# Redesigning a minibinder against a bacterial protein

The target was a bacterial pyrroline-5-carboxylate reductase catalytic N-terminal domain-containing protein.

Target sequence: MNLTLGLIGSGQIGSALARLAVDAGVNVVLSNSRGPGSLAEKVAELGERVRAATPVEAARSDIVVATIPLKGYTALPAAALAGKTVIDTMNYYPDREGHIAELDTRELTSSALVQRYLAGSRVVKAFNTIDSHRLVTLARPSGAADRSALPIAGDHAAAKAQAAHLLDLLGYDAVDIGTLAESWRSEPQTPLYQPYLPEPPEGMSYEQAQRWFLETPGVPVPASRVEELAAAAVRGPVGGVTPTWVPASQG

Starting binder: MRPFKSKEEEERFKRFLKKLIKFLKENDIELTDNEMLVAEILARRVKDVDKFFEQVKEYAEKMAKLKQ

Folding the sequences together gives this model.
Amino acid sequence: MNLTLGLIGSGQIGSALARLAVDAGVNVVLSNSRGPGSLAEKVAELGERVRAATPVEAARSDIVVATIPLKGYTALPAAALAGKTVIDTMNYYPDREGHIAELDTRELTSSALVQRYLAGSRVVKAFNTIDSHRLVTLARPSGAADRSALPIAGDHAAAKAQAAHLLDLLGYDAVDIGTLAESWRSEPQTPLYQPYLPEPPEGMSYEQAQRWFLETPGVPVPASRVEELAAAAVRGPVGGVTPTWVPASQG
Amino acid sequence: MRPFKSKEEEERFKRFLKKLIKFLKENDIELTDNEMLVAEILARRVKDVDKFFEQVKEYAEKMAKLKQ
Repeated sequence: MNLTLGLIGSGQIGSALARLAVDAGVNVVLSNSRGPGSLAEKVAELGERVRAATPVEAARSDIVVATIPLKGYTALPAAALAGKTVIDTMNYYPDREGHIAELDTRELTSSALVQRYLAGSRVVKAFNTIDSHRLVTLARPSGAADRSALPIAGDHAAAKAQAAHLLDLLGYDAVDIGTLAESWRSEPQTPLYQPYLPEPPEGMSYEQAQRWFLETPGVPVPASRVEELAAAAVRGPVGGVTPTWVPASQG
Repeated sequence: MRPFKSKEEEERFKRFLKKLIKFLKENDIELTDNEMLVAEILARRVKDVDKFFEQVKEYAEKMAKLKQ
């Protein structure tokens, strides 16, 4: 297999995707905003299938993942990404990102905003509903009885097919939940956000919650459950202080 | 999505997040995605909001002295 995955962003999701890609025999071009030199330690950890590069170089890959804080989306190299499938993993957290009026009014979903900026690209929202630890630990070979599914959304059938193929390589089934306009169904305020975490214990200290988050086993979520959660979604305030940000551990 | 069991649970959750946002701004802290999740988990499951943030303030003051 000679697939090359470009990663624009080297944070927690970016590093998890690089790990899964390497384990699947996929070549990785890893990039960030600080420059390739800043990635030397990560490249050494991930091995010979990974090289550090600039975002423009990563954009030359067969499929590209944008995995930076959403507030930085205008730094994505739109010209270099023209003609590419771009997987958008980013979530809108207005308390972190600052407020974006079109998202707050729900005129646009966050991925529709990204698609507008990347007008020459084919944006597919994927990987935004699972934390980086469960993303690695829940990956399963094709056909495994406990294989999880992840939702995908996008306006281009061929791009969604590319995204589904990548998910399969990385250990996941894909559930097509519709267009980018419909991708609010997987945004943080919905039941489809973080179903891979079990219900947390009550009354934890900060240190206990951090340890629990790192150590707790993930909950496998099959494609049929992803479909149910997507269908049950109700559009609430984006990224606000609502219970839809805390995943249900049981459906 | 798990609905709140009561208005009291919902108000406690909202009060926690309001205090957290204030603390983060006062200390120039930006959370990663995983740290946001941990914060939301805590906001949902905390029993005593005021006691929690007393402990957070004590910890933050200790860390500031270590950097001095």

All structures and binding outcomes here were predicted by computation, and none was measured experimentally.

## Variant 1

Two binder swaps came together: phenylalanine 4 to tyrosine and arginine 44 to asparagine. Phe4, in the opening loop, had no lasting target contact, while Arg44, on helix 2, grazed the target's Val246.

The pair was disfavored by the calculation, so the starting design stayed. Tyr4 brushed the target's Trp245 and Asn44 rested against it, but the binder shifted, losing packing on target Gln210 and Met204. Those losses may explain the result, though neither swap was isolated.

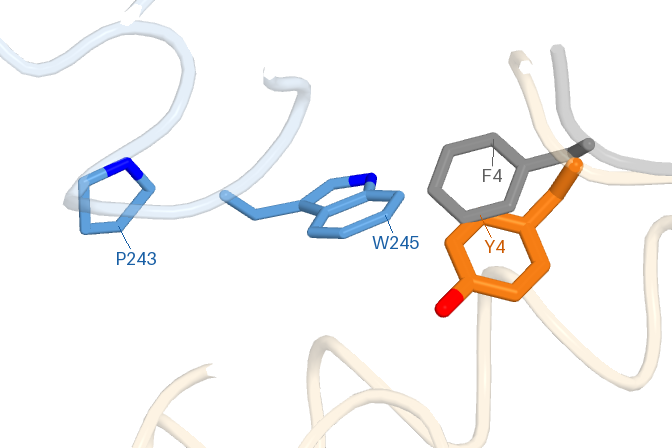
Phenylalanine 4 (gray) to tyrosine (orange), with target Pro243 and Trp245 in blue. In every panel, a dashed line is a polar contact in that particular model; the text counts only contacts that most of the models share.

## Variant 2

The binder's first residue, which grazed target Pro191, changed from methionine 1 to valine.

Predicted binding was about the same, and the swap was dropped. Val1 formed backbone hydrogen bonds with target Pro191 and Tyr193, a kind of contact that requires no particular side chain.

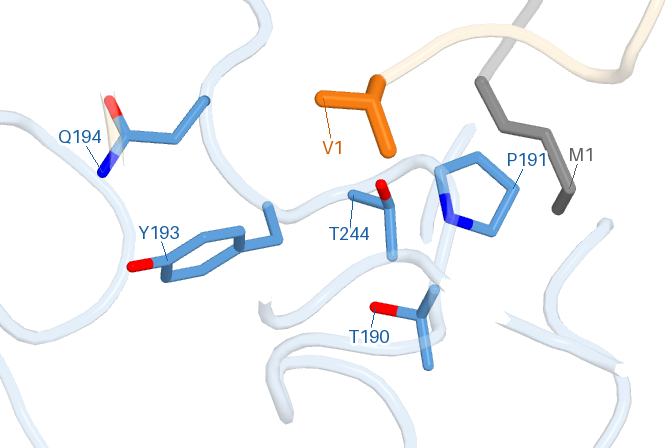
Methionine 1 to valine near target Pro191 and Tyr193, with the old binder overlaid on the new pose.

## Variant 3

A single binder swap, arginine 44 to valine, replaced the side chain that lightly touched target Val246.

This variant was a poorer predicted binder and was discarded. Val44 and the binder's Ile41 both settled against target Trp245. The added packing does not explain the decline, but both replacements tried here removed arginine's reach and charge, which may have mattered.

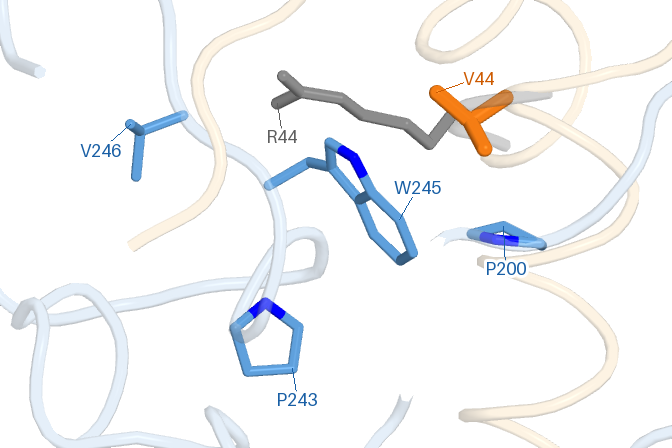
Arginine 44 to valine, with target Trp245 and Val246.

## Variant 4

On binder helix 1, the swap was phenylalanine 13 to tyrosine. The original ring only brushed target Val241.

The calculation favored this variant, which became the best design so far. Tyr13 hydrogen-bonded to target Thr242 and the Thr244 backbone, and lay against Thr244 and Val246. The binder's Ile21 also reached target Val241, and its Glu40 bonded to Thr244. The added hydroxyl probably suited this loop's polar groups.

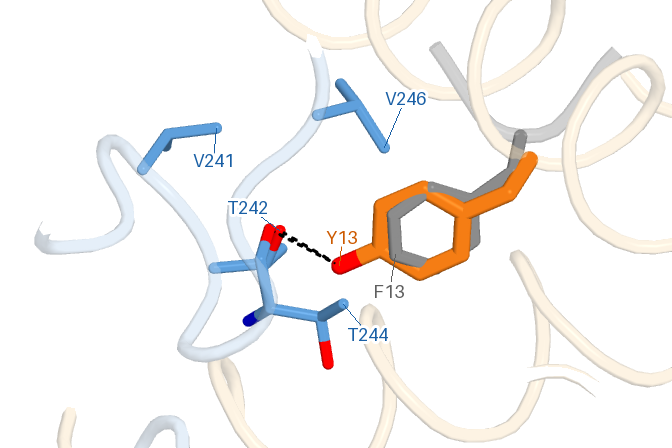
Phenylalanine 13 to tyrosine, with target Val241, Thr242, Thr244 and Val246.

## Variant 5

Next came glutamate 10 to glutamine, at a binder helix 1 position with no consistent target partner.

The calculation showed no real preference, so Glu10 remained. Gln10 skimmed target Thr244 and Trp245, while binder Glu40 lost its hydrogen bond. The charge at position 10 appeared to matter little.

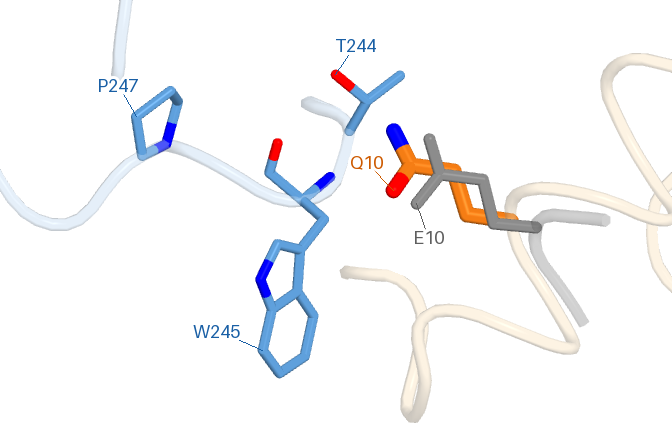
Glutamate 10 to glutamine beside target Thr244 and Trp245.

## Variant 6

Binder helix 2 received the swap isoleucine 41 to leucine. Ile41 had nestled against target Pro200 and Trp212.

The change was expected to hurt binding and was not kept. Leu41 retained only Pro200, the binder moved, and its Tyr13 lost the bond to target Thr242. Since the two side chains are the same size, isoleucine's branching probably fitted better.

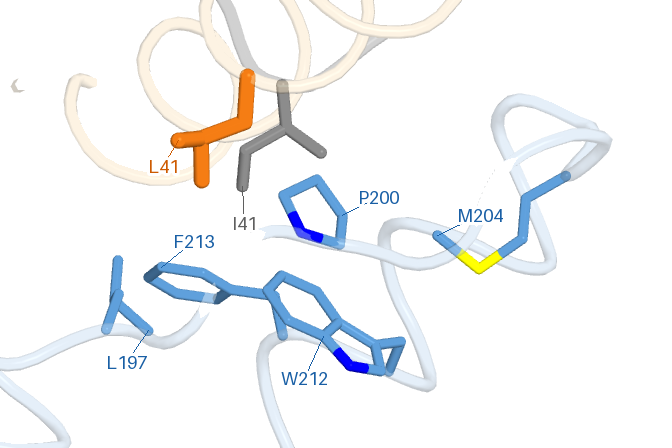
Isoleucine 41 to leucine, with target Pro200 and Trp212.

## Variant 7

Further along binder helix 2, the swap was arginine 45 to leucine. Arg45 had lain along a target loop, forming a salt bridge with Glu199 and hydrogen bonds to the backbones of Pro200 and Gly203.

A poorer predicted binder resulted, and Arg45 stayed. Leu45 merely leaned on target Glu202, and the pose changed. A hydrocarbon side chain presumably could not satisfy this acidic loop.

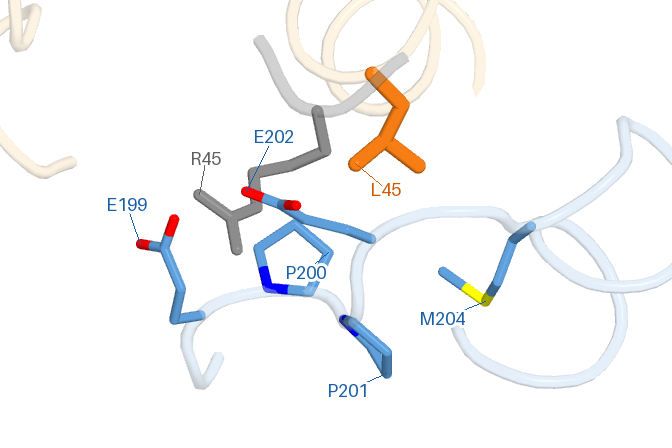
Arginine 45 to leucine, with target Glu199, Pro200 and Glu202.

## Variant 8

This variant combined asparagine 34 to aspartate with leucine 42 to methionine, both on binder helix 2. Asn34 had hydrogen-bonded to target Gln12 and touched Phe213, while Leu42 had met target Met204, Tyr206 and Ala209.

The calculation disfavored the pair, and both were dropped. Asp34 kept its partners and added a bond to target His133, while Met42 traded target Met204 for Ser205. The binder shifted and lost hydrogen bonds to target Thr242 and Thr244, a possible cost that cannot be assigned to either swap alone.

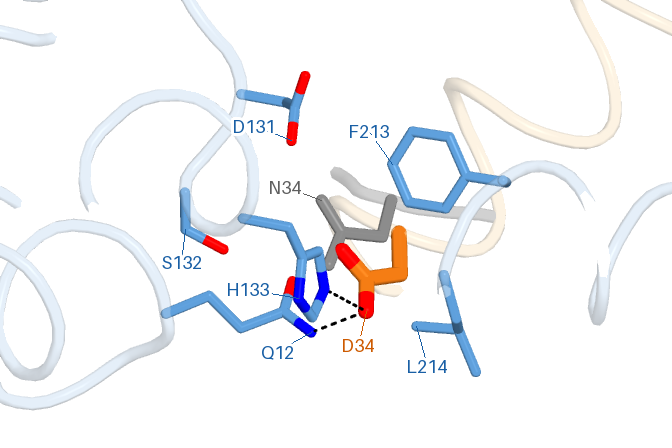
Asparagine 34 to aspartate, with target Gln12, His133 and Phe213.

## Variant 9

On binder helix 1, isoleucine 21 to phenylalanine altered a residue that sat against target Val241.

Expected to hurt binding, this swap was set aside. Phe21 met target Asp95 instead, and hydrogen bonds to target Thr242 and Thr244 disappeared. The bulkier ring may have disturbed the fit against that loop.

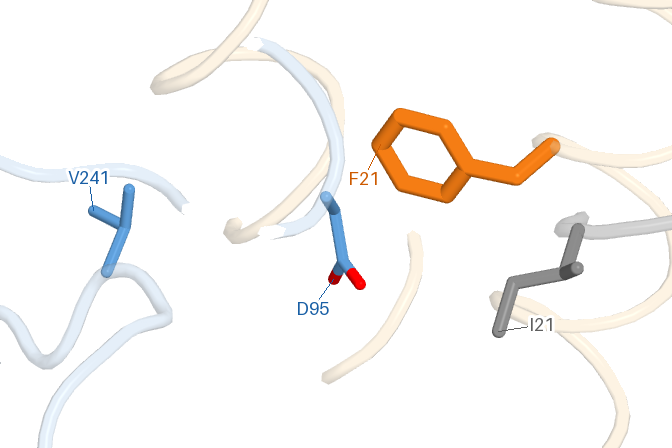
Isoleucine 21 to phenylalanine, with target Asp95 and Val241.

## Variant 10

Alanine 43 to leucine, on binder helix 2, accompanied glutamine 55 to glutamate, on helix 3. Neither original residue had a stable target contact.

The result was a better predicted binder, and both swaps joined Tyr13 in the best design so far. Glu55 touched target Ser205 and hydrogen-bonded to the Tyr206 backbone, while Leu43 found no lasting partner. The binder repositioned, bringing its Met1 onto target Pro191, Val241 and Pro243 but breaking the bond from its Tyr13 to Thr242. The gain may have come from this new pose, with neither swap earning sole credit.

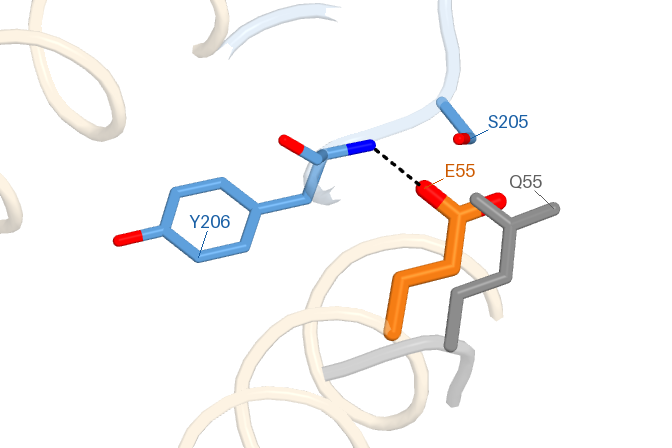
Glutamine 55 to glutamate near target Ser205 and Tyr206, with the old binder overlaid on the new pose.

## Variant 11

The next swap was glutamate 40 to leucine, where binder helix 2 rested on target Val241.

Predicted binding hardly moved, and Glu40 was retained. Leu40 touched the same valine, suggesting that this contact needed no charge.

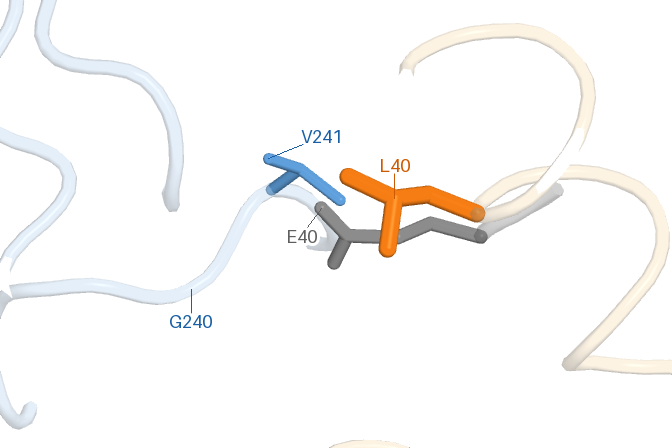
Glutamate 40 to leucine beside target Gly240 and Val241.

## Variant 12

The binder took two swaps, arginine 45 to alanine and lysine 62 to arginine. Arg45 had bonded to the backbones of target Pro200 and Pro201 and paired with Glu202. Lys62, on helix 3, had formed a salt bridge with target Glu207.

This was a far poorer predicted binder, and it was rejected. Ala45 still touched target Pro200 and made backbone bonds with Gly203 and Met204, but Arg62 had no steady partner. Losing the salt bridges probably contributed, although each swap's share was unknown.

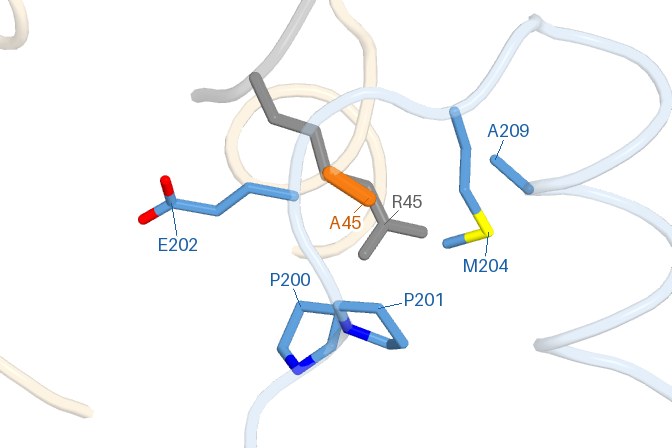
Arginine 45 to alanine near target Pro200, Pro201 and Glu202, with the old binder overlaid on the new pose.

## Variant 13

Early in binder helix 1, lysine 7 to tryptophan changed a residue lying against target Trp245.

The calculation was essentially indifferent, so Lys7 stayed. Trp7 met the same partner, and its ring apparently offered no advantage over lysine's carbon chain.

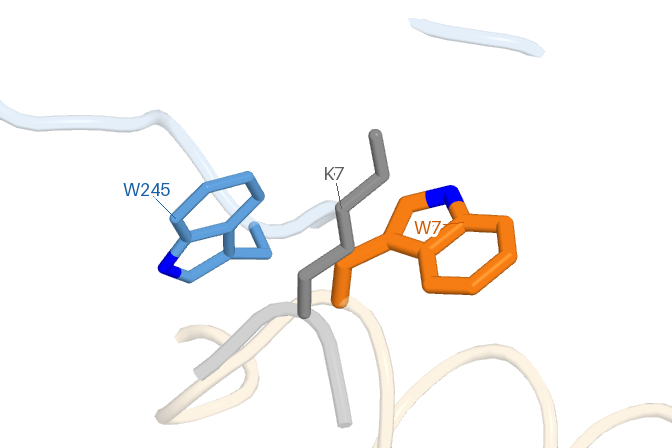
Lysine 7 to tryptophan beside target Trp245.

## Variant 14

On binder helix 2, the swap was glutamate 35 to isoleucine. Glu35 had touched target Gln210 and bonded through its own backbone to target Tyr206.

The swap was disfavored by the calculation and abandoned. Ile35 preserved the backbone bond but lost Gln210, and the binder shifted, breaking its Met1 backbone bonds. A longer, polar side chain may better suit the neighboring glutamine.

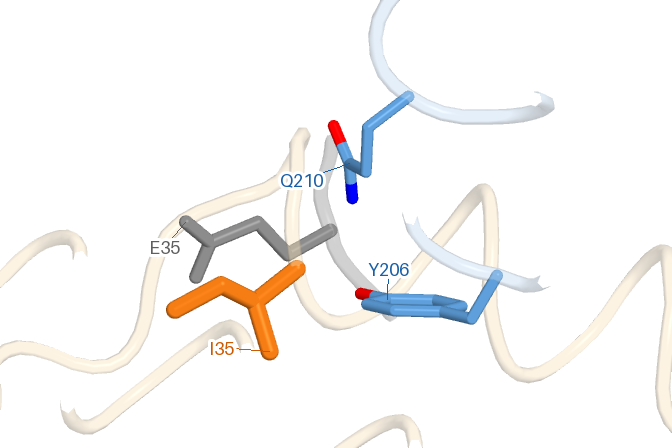
Glutamate 35 to isoleucine, with target Tyr206 and Gln210.

## Variant 15

Arginine 2 to lysine was paired with glutamate 55 to glutamine. The binder's Arg2 had grazed target Glu199, Thr242 and Pro243, and its Glu55 had engaged Ser205 and Tyr206.

Predicted binding stayed about level, and neither swap was adopted. Lys2 still brushed Thr242 and Pro243, and Gln55 reproduced glutamate's contacts. The charge at position 55 therefore seemed dispensable, hinting that Leu43 had contributed indirectly in variant 10.

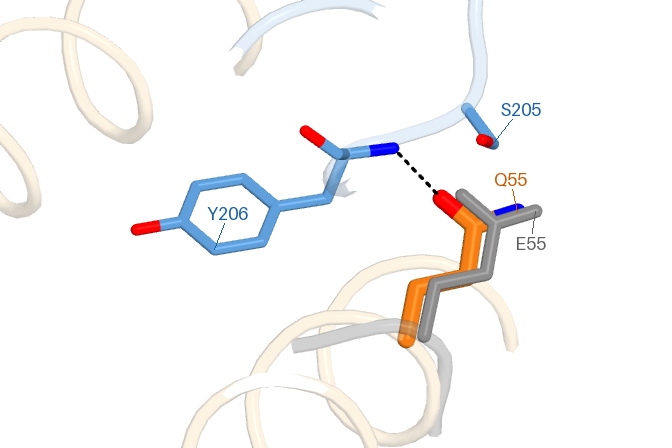
Glutamate 55 to glutamine, with target Ser205 and Tyr206.

## What this target wants from a binder

Variant 10 was the best overall and a far better predicted binder than the start, with a confidently modelled interface. It carried phenylalanine 13 to tyrosine, alanine 43 to leucine and glutamine 55 to glutamate.

Final binder: MRPFKSKEEEERYKRFLKKLIKFLKENDIELTDNEMLVAEILLRRVKDVDKFFEEVKEYAEKMAKLKQ

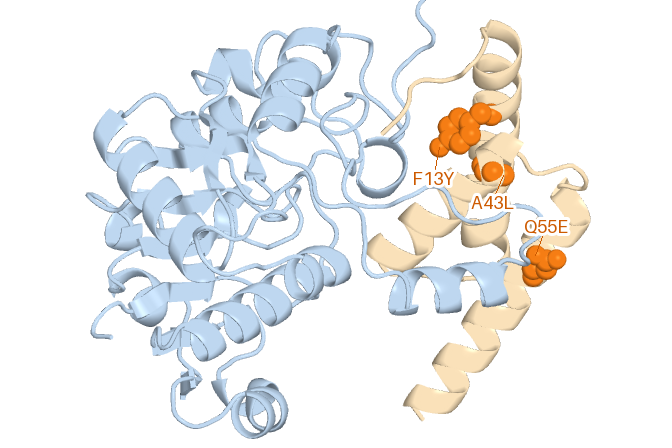
The final complex, with the target pale blue, the binder pale orange and the swapped side chains as orange spheres.

The predictions favored an interface centered on binder helix 2. Its hydrophobic Val38, Ile41 and Leu42 covered target Pro200, Tyr206, Ala209 and Phe213, while polar Asn34 and Glu35 met target Gln12 and Gln210. Long, positive side chains at binder positions 44, 45 and 62 paired with target Glu199, Glu202 and Glu207, and the binder's opening loop lay along target residues 241 to 245.

Within the binder, tyrosine was favored at position 13, although its target contacts did not persist in the final pose. Leu43 was favored together with Glu55, where glutamine appeared to serve equally well. Positions 1, 2, 7, 10 and 40 tolerated the swaps tried. The predictions argued against replacing Arg44 or Arg45 with shorter neutral residues, changing the branching of Ile41, putting phenylalanine at 21 or isoleucine at 35, and combining Asp34 with Met42.